Substitutions in an antibody Fv against a Dorea DUF3846 protein

The target is a DUF3846 domain-containing protein from Dorea.

Target sequence (residues cited without a prefix): MKTLKITTNNEILIVDVDLNDYKSIKKELGGYAESVLTGVMHEYFKTSVLMLVDEEGLIKNLPINVVASHFYGYQIHGQVIAGDVIFAISLGENMTGFGERDSEQWMDKMLRDFPVLRRSRSNDSK

Starting Fv (heavy chain H: and light chain L:, each numbered sequentially): VH: EVQLQQSGAELVKPGASVKLSCTASGFPSPFYNMHWVKQRPEQGLEWIGRIQILAGFTKYDPKFQGKATITADTSSNAAYLQLSSLTSEDTAVYFCARRYRSKLYWGQGTLVTVSS VL: DIVLTQSPASLAVSLGQRATISCRASESDDDDYDDRMHWYQQKPGQPPKLLIYRTSNLASGIPTRFSGSGSRTDFTLTINPVEADDVATYYCQQRFGFTLAFGGGTKLEIK

The predicted pose of the binder on its target:
Amino acid sequence: MKTLKITTNNEILIVDVDLNDYKSIKKELGGYAESVLTGVMHEYFKTSVLMLVDEEGLIKNLPINVVASHFYGYQIHGQVIAGDVIFAISLGENMTGFGERDSEQWMDKMLRDFPVLRRSRSNDSK
Amino acid sequence: EVQLQQSGAELVKPGASVKLSCTASGFPSPFYNMHWVKQRPEQGLEWIGRIQILAGFTKYDPKFQGKATITADTSSNAAYLQLSSLTSEDTAVYFCARRYRSKLYWGQGTLVTVSS
Amino acid sequence: DIVLTQSPASLAVSLGQRATISCRASESDDDDYDDRMHWYQQKPGQPPKLLIYRTSNLASGIPTRFSGSGSRTDFTLTINPVEADDVATYYCQQRFGFTLAFGGGTKLEIK
């Protein structure tokens, strides 16, 4: 299923991840995933959108993800998100991605709302 | 301080239902996943399931499908465990636990006794 | 699904001796994970108490006579020397995806 990823290099891209297979999620993030939903995210997406993060990103000293830290609400909680993140939609006991069309729409909106982001292109230096 | 406070002990009859509560304080809100764990007398710990309190995203051990229902109330910062069609095998202490940065923080436990 | 197998189920040791508790995880995958086993002590009427997190890290306030080691699928909790206050049941715990797995427990008694 197609969904959005934001990297620590402020790149936004569409990825294909099996969100019902933990190994697929772990491979995409490079570590053990934990799900995050905040008031900032709820206000932005208006739906049950989860951000999947490396639960040990700070312990591993991964680079800070600026946009993910905004979605986390770092100003309120005093903590930041380290590592790449992917987005999922909660469907009770399952998760799904945005799909290709909605991923493009959300990506376009995020590129407007977060000037630090840039679209990742094939073979861009990361 | 990080705390998980659970509701008091329950004495219930077979066939009834019971709803247990767990209220969290001192945790950062965004990592608010709540797990429920069963422990029968002199037995080990059994994971029942979990909920992400804000999203309602749940996962259950297949053994507890149909037996357990996990819900949450974001306004009270609480998670609930409902157990249905109680039998003597449901007599146990039930713990809530929250995972935060690779550690589990535990509530004090709630004893449910199913007796006629 | 991950299954954690603890051994032994019960253990009786004399004061001052070493106690060793094993935990084996059933899952093996190509990534060969390390560092995720946690150990808890539980006394009757109490919730589990964290002893060791991420395989070998001593939790705050836990005596240095407790230690943990292991990698991949084989993990060990060591208590040396055993003291009377250590009479309890010990559990290993690991995460699998969005779920948790617990070992069956090891009851430690003083001989």
């Amino acid at each position: 299923m197609k969904t959005l990823k934001i990297t620590t290099n402020n790149e936004i891209l569409i990825v294909d991840v099996d969100l019902n297979d933990y190994k697929s999620i772990k491979k995409e993030l490079g570590g053990y995933a934990e799900s995050v939903l905040t008031g900032v995210m709820h206000e932005y997406f208006k739906t049950s959108v989860l951000m999947l993060v490396d639960e040990e990103g700070l312990i591993k000293n991964l680079p800070i993800n600026v946009v993910a830290s905004h979605f986390y609400g770092y100003q309120i909680h005093g903590q930041v998100i380290a590592g790449d993140v992917i987005f999922a939609i909660s469907l009770g006991e399952n998760m799904t991605g945005f799909g290709e069309r909605d991923s493009e729409q959300w990506m376009d909106k995020m590129l407007r709302d977060f000037p630090v982001l840039r679209r990742s292109r094939s073979n861009d230096s990361k | 301080e990080v705390q998980l406070q659970q509701s008091g002990a329950e004495l219930v009859k077979p066939g009834a239902s019971v709803k247990l509560s767990c209220t969290a304080s001192g945790f950062p809100s965004p990592f608010y996943n709540m797990h429920w764990v069963k422990q029968r007398p002199e037995q080990g710990l059994e994971w029942i399931g979990r909920i992400q309190i804000l999203a309602g995203f749940t996962k259950y051990d297949p053994k507890f499908q149909g037996k357990a229902t996990i819900t949450a109330d974001t306004s009270s910062n609480a998670a609930y465990l409902q157990l249905s069609s109680l039998t003597s095998e449901d007599t146990a202490v039930y713990f809530c636990a929250r995972r935060y940065r690779s550690k589990l923080y535990w509530g004090q436990g709630t004893l449910v006794t199913v007796s006629s | 699904d991950i299954v954690l197998t603890q051994s032994p189920a019960s253990l009786a040791v004399s004061l001052g001796q070493r106690a060793t508790i094993s935990c084996r995880a059933s899952e093996s995958d190509d990534d060969d994970y390390d560092d995720r086993m946690h150990w808890y002590q539980q006394k009757p009427g109490q919730p589990p108490k964290l002893l060791i997190y991420r395989t070998s890290n001593l939790a705050s306030g836990i005596p240095t006579r407790f230690s943990g080691s292991g990698s991949r699928t084989d993990f060990t909790l060591t208590i040396n020397p055993v003291e009377a206050d250590d009479v309890a049941t010990y559990y290993c715990q690991q995460r699998f995806g969005f779920t948790l797995a617990f070992g069956g427990g090891t009851k430690l008694e003083i001989k």

All structures and changes in binding described here are computational predictions, not measurements.

1. Problem: How does H:T58I, in CDR-H2, compare with the starting design? Solution: It ranks better and becomes the best design so far. Threonine and isoleucine both make a backbone-to-backbone hydrogen bond with target G92, an interaction that needs no particular side chain. Elsewhere, L:R95 loses its salt bridge to target E34. These contacts do not explain the gain.

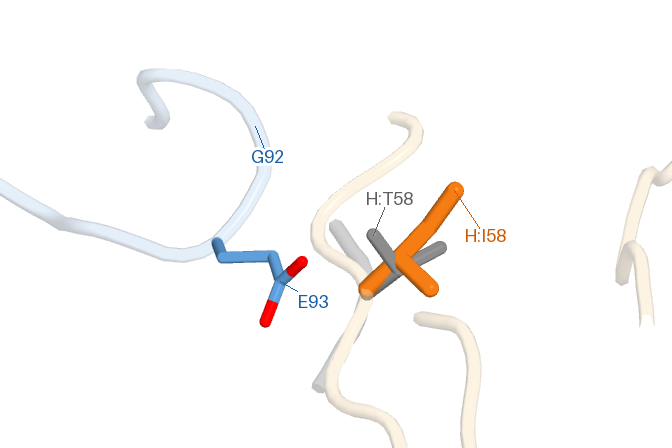
H:T58I is shown near G92 and E93, with the old side chain in gray, the new one in orange and target residues in blue. Each close-up shows one of several predicted models, with close polar atoms joined by dashes; the text counts only contacts that most of the models share.

2. Problem: What happens when L:G97V adds a side chain in CDR-L3? Solution: The calculation strongly disfavors it, and glycine stays. L:G97 only grazes target Y22, and with valine the complex cannot be modelled reliably. A branched side chain may crowd this spot, or the loop may need a backbone shape that valine adopts poorly.

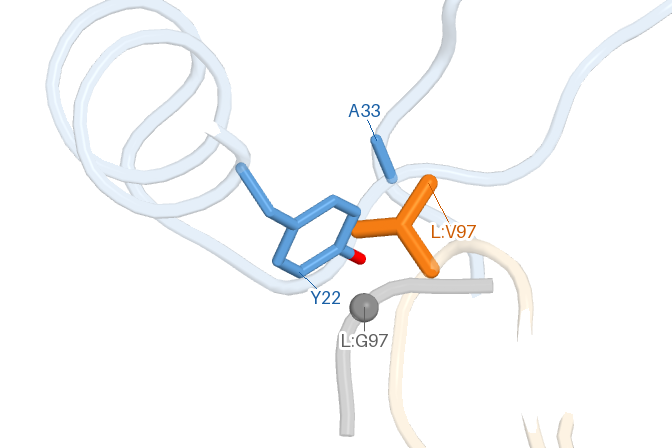
L:G97V is laid onto the earlier design's pose beside target Y22 and A33.

3. Problem: How does H:N33V + H:L54M, spanning CDR-H1 and CDR-H2, fare? Solution: The pair is expected to help and is carried forward. H:N33 hydrogen-bonds to target E34, whereas valine packs against it. Methionine rests on target L37 as leucine does, and H:Q52 gains a hydrogen bond to the backbone of target S35. A closer fit along this strand may outweigh the lost polar contact, but neither substitution can be credited alone.

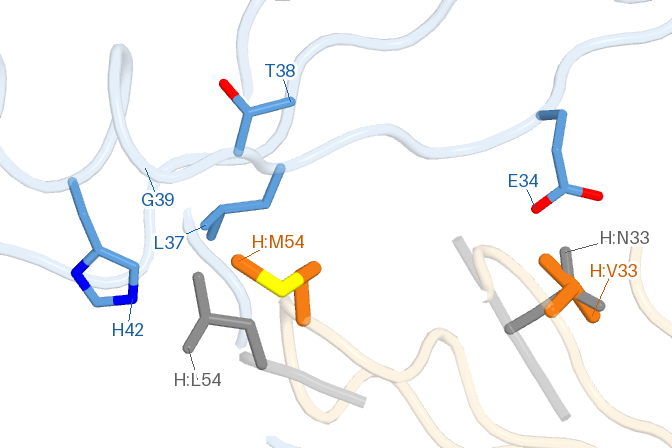
H:N33V + H:L54M is shown with target E34, L37, T38, G39 and H42.

4. Problem: What is the effect of H:R99T + L:G97N, in CDR-H3 and CDR-L3? Solution: This candidate ranks far worse than the best design so far and is dropped. H:R99 forms a salt bridge with target E55, which the short, neutral threonine hardly reaches. The new asparagine packs against target Y22. Meanwhile, H:Q52 loses its bond to the target S35 backbone, and L:R36 comes near the like charge of target K60. Losing the salt bridge is a plausible cause, though the asparagine may share the blame.

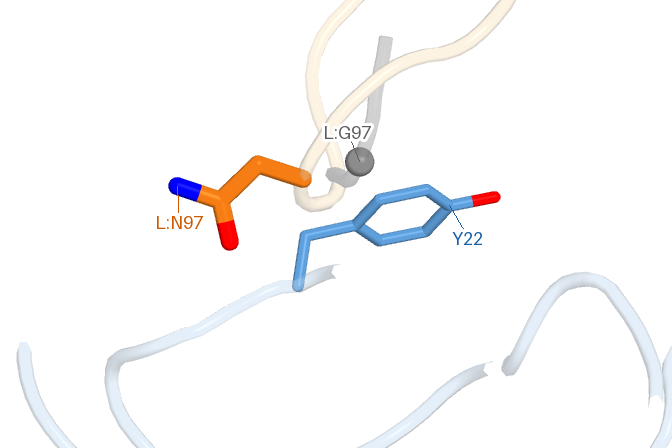
L:G97N is shown beside target Y22.

5. Problem: Where does L:F98D, in CDR-L3, rank? Solution: It ranks far worse, so phenylalanine remains. The ring of L:F98 lies against target Y22 and M95, while the aspartate version yields no dependable model of the complex. Aromatic and methionine side chains make good partners for a nonpolar ring. Aspartate probably gives up that packing and puts a negative charge near an already acidic surface.

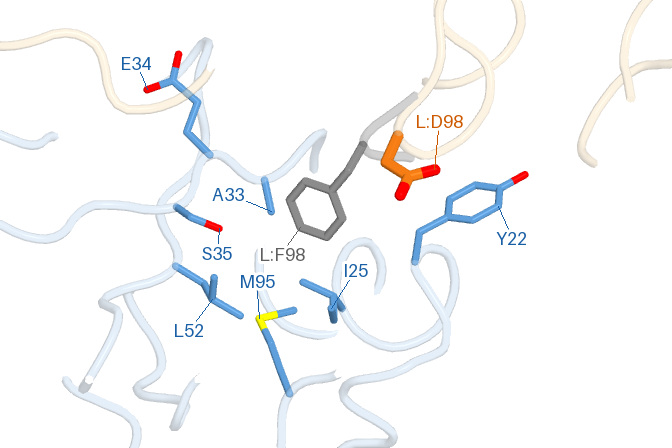
L:F98D is shown among target residues including Y22, E34 and M95.

6. Problem: Does H:F57E, in CDR-H2, change the prediction? Solution: It is expected to hurt and is not kept. H:F57 packs against target L50, E93 and M95, whereas glutamate only brushes S35, L50, S90, G92 and M95. The H:Q52 bond to target S35 also disappears, as does the packing of H:A55 on L37 and H:Y60 on E93. The ring seems to seat the whole loop on a partly hydrophobic patch that suits a carboxylate poorly.

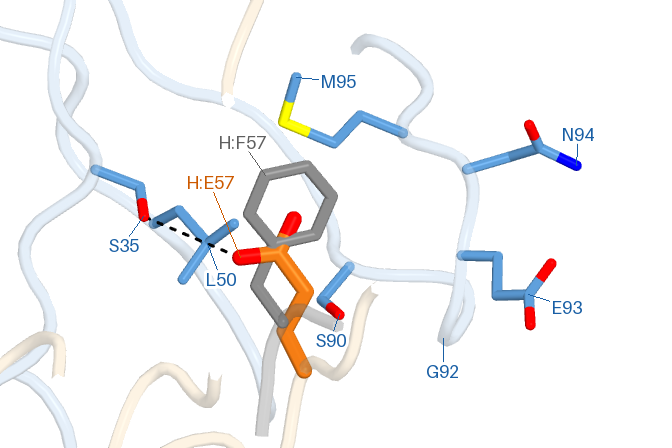
H:F57E is shown among target residues including L50, E93 and M95.

7. Problem: What follows from H:P28L + L:G97A, in CDR-H1 and CDR-L3? Solution: The ranking is about the same, and neither is adopted. Proline's faint contact with target H77 gives way to a leucine with no consistent partner, while alanine packs against target Y22. Given the earlier valine result, L:97 may have room for only a small side chain, although the two effects here could also offset each other.

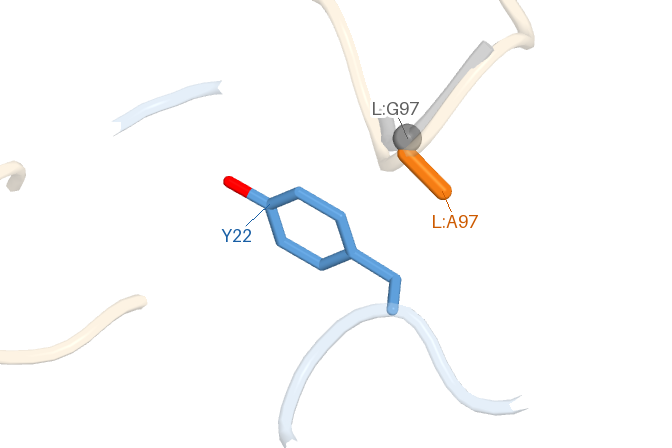
L:G97A is shown next to target Y22.

8. Problem: How does the calculation treat L:D34P, in CDR-L1? Solution: It is neither favored nor disfavored, so aspartate stays. L:D34 only skims target Y32, and proline makes no lasting contact, although L:Y33 gains packing against target G31. The position appears peripheral, with little interaction to lose.

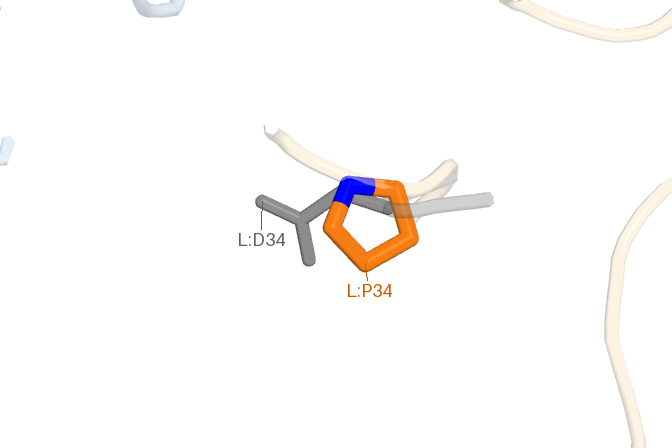
L:D34P is shown with no target residue close enough to draw.

9. Problem: What does L:R95N + L:F98L, both in CDR-L3, do? Solution: The pair is expected to hurt greatly and is discarded. In the best design so far, L:R95 hydrogen-bonds to the backbone of target A33 and forms salt bridges with E55 and, once again, E34. L:F98 packs against target Y22 and M95. The candidate cannot be placed on the target with confidence. Asparagine lacks arginine's charge and reach, and leucine lacks the broad ring, so either loss or both could be responsible.

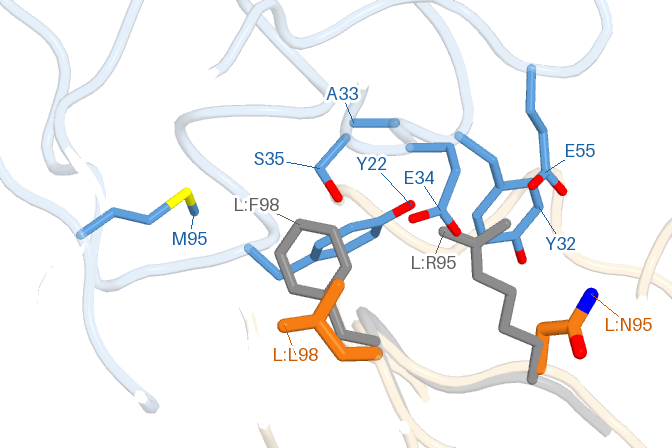
L:R95N + L:F98L is laid onto the earlier design's pose near target Y22, A33, E34, E55 and M95.

10. Problem: What comes of adding a hydroxyl in CDR-H2 with H:A55S? Solution: The calculation favors it, making this the best design so far. Alanine packs only against target L37. Serine keeps that contact, adds packing on S35 and V36, and hydrogen-bonds to S35. H:R99 also gains a salt bridge to target E34. Serine seems small enough to fit against the strand while offering it a polar partner.

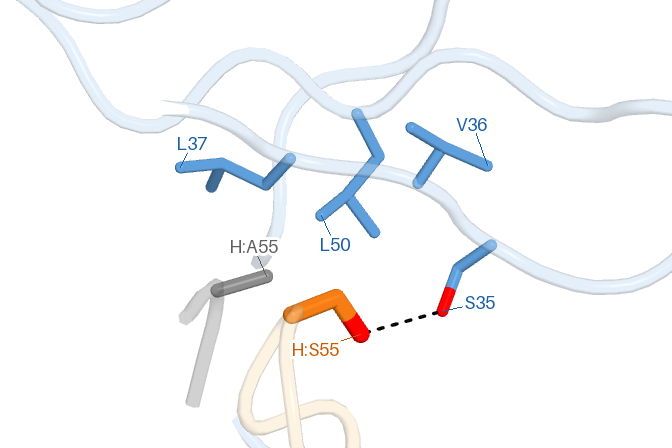
H:A55S is shown with target S35, V36, L37 and L50.

11. Problem: What comes of adding a hydroxyl in CDR-L3 with L:F96Y? Solution: Little change is expected, and phenylalanine is retained. Either ring makes only glancing contact with target K23, and the hydroxyl apparently finds no partner on the target.

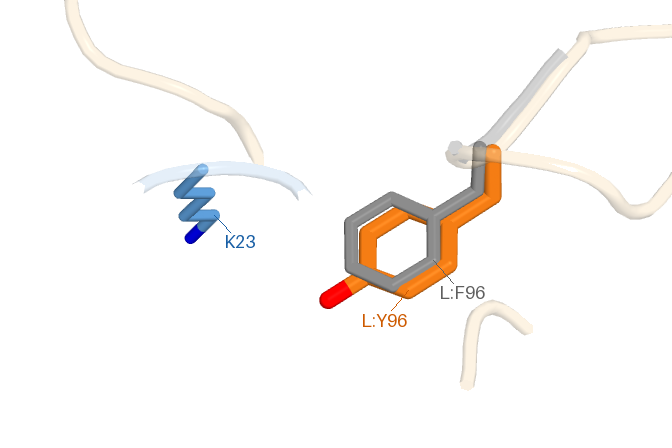
L:F96Y is shown beside target K23.

12. Problem: How does L:D29L, in CDR-L1, compare? Solution: It ranks about level and is not carried forward. Aspartate packs against target K26, forms a salt bridge with it and hydrogen-bonds to Y32. Leucine merely brushes target Y22 and Y32, while H:P30 gains packing on Q79. The contacts alone do not explain the tie. Perhaps these polar bonds are worth little more than the interactions with water that they replace.

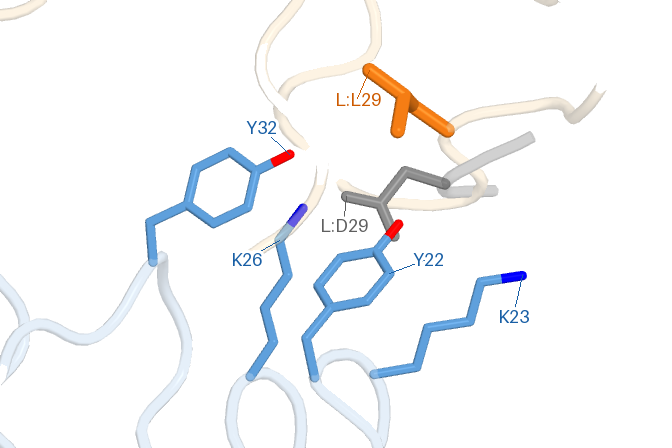
L:D29L is shown with target Y22, K23, K26 and Y32.

13. Problem: What is predicted for H:S55N, in CDR-H2? Solution: It is heavily disfavored, so serine stays. Asparagine still packs against target L37 but loses the hydrogen bond to S35 and the packing on S35 and V36. H:Q52 also stops packing against target E34. Since serine outranks both alanine and asparagine, polarity alone seems insufficient, and the larger amide probably cannot sit as close to the strand.

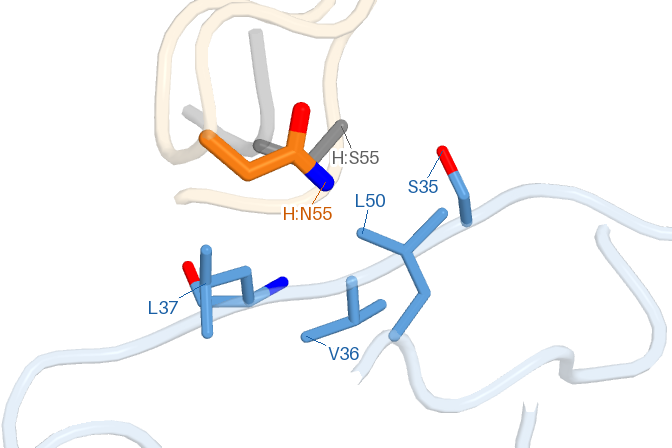
H:S55N is shown with target S35, V36, L37 and L50.

14. Problem: How does H:K59Y, in CDR-H2, fare? Solution: This candidate ranks far worse, and lysine is kept. H:K59 packs against target E93 and hydrogen-bonds to its backbone, whereas tyrosine scarcely meets E93 and M95. H:Y60 loses its backbone hydrogen bond to E93, and H:S55 its packing on S35 and V36. A flexible, positive side chain likely suits this acidic loop, while a rigid ring may displace its neighbors.

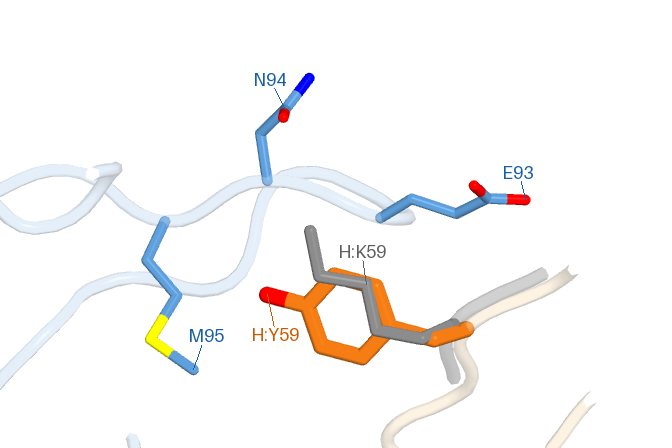
H:K59Y is shown with target E93, N94 and M95.

The best design overall carries H:N33V + H:L54M + H:A55S + H:T58I. It ranks far better than the start, and its interface is predicted with confidence.

Final Fv: VH: EVQLQQSGAELVKPGASVKLSCTASGFPSPFYVMHWVKQRPEQGLEWIGRIQIMSGFIKYDPKFQGKATITADTSSNAAYLQLSSLTSEDTAVYFCARRYRSKLYWGQGTLVTVSS VL: DIVLTQSPASLAVSLGQRATISCRASESDDDDYDDRMHWYQQKPGQPPKLLIYRTSNLASGIPTRFSGSGSRTDFTLTINPVEADDVATYYCQQRFGFTLAFGGGTKLEIK

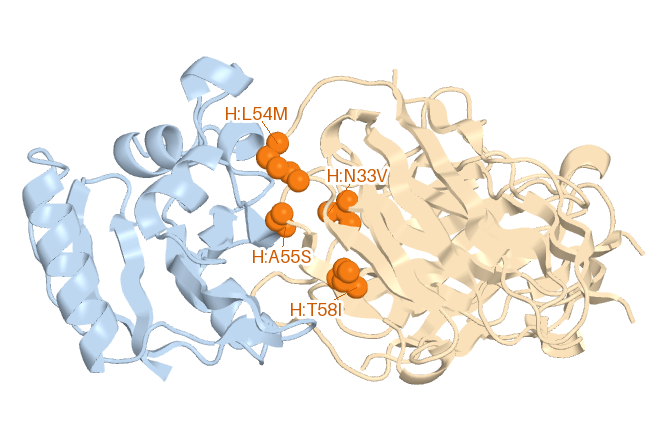
The whole final complex is shown with the target in pale blue, the binder in pale orange and the side chains that differ from the start as orange spheres.

Against this target, the predictions favor positive side chains facing the acidic residues E34, E55 and E56. In the final model, H:R99 and L:R95 each pair with E34 and E55, H:R50 with E34, and L:R36 with E56. The predictions also favor aromatic rings around target M95, with H:F57 reaching L50 and L:F98 reaching Y22.

In CDR-H2, they favor a small hydroxyl at H:55 for target S35, lysine at H:59 for E93, and isoleucine over threonine at H:58. H:V33 and H:M54 are supported only as a pair, with valine against target E34 and methionine ending up against Y72 and H77.

The calculation disfavors acidic replacements for H:F57 or L:F98, valine at L:97, asparagine at H:55 and tyrosine at H:59. It also disfavors both double substitutions that remove an arginine, H:R99 or L:R95. L:29, L:34 and L:96 tolerate the substitutions tried, with no predicted gain in binding.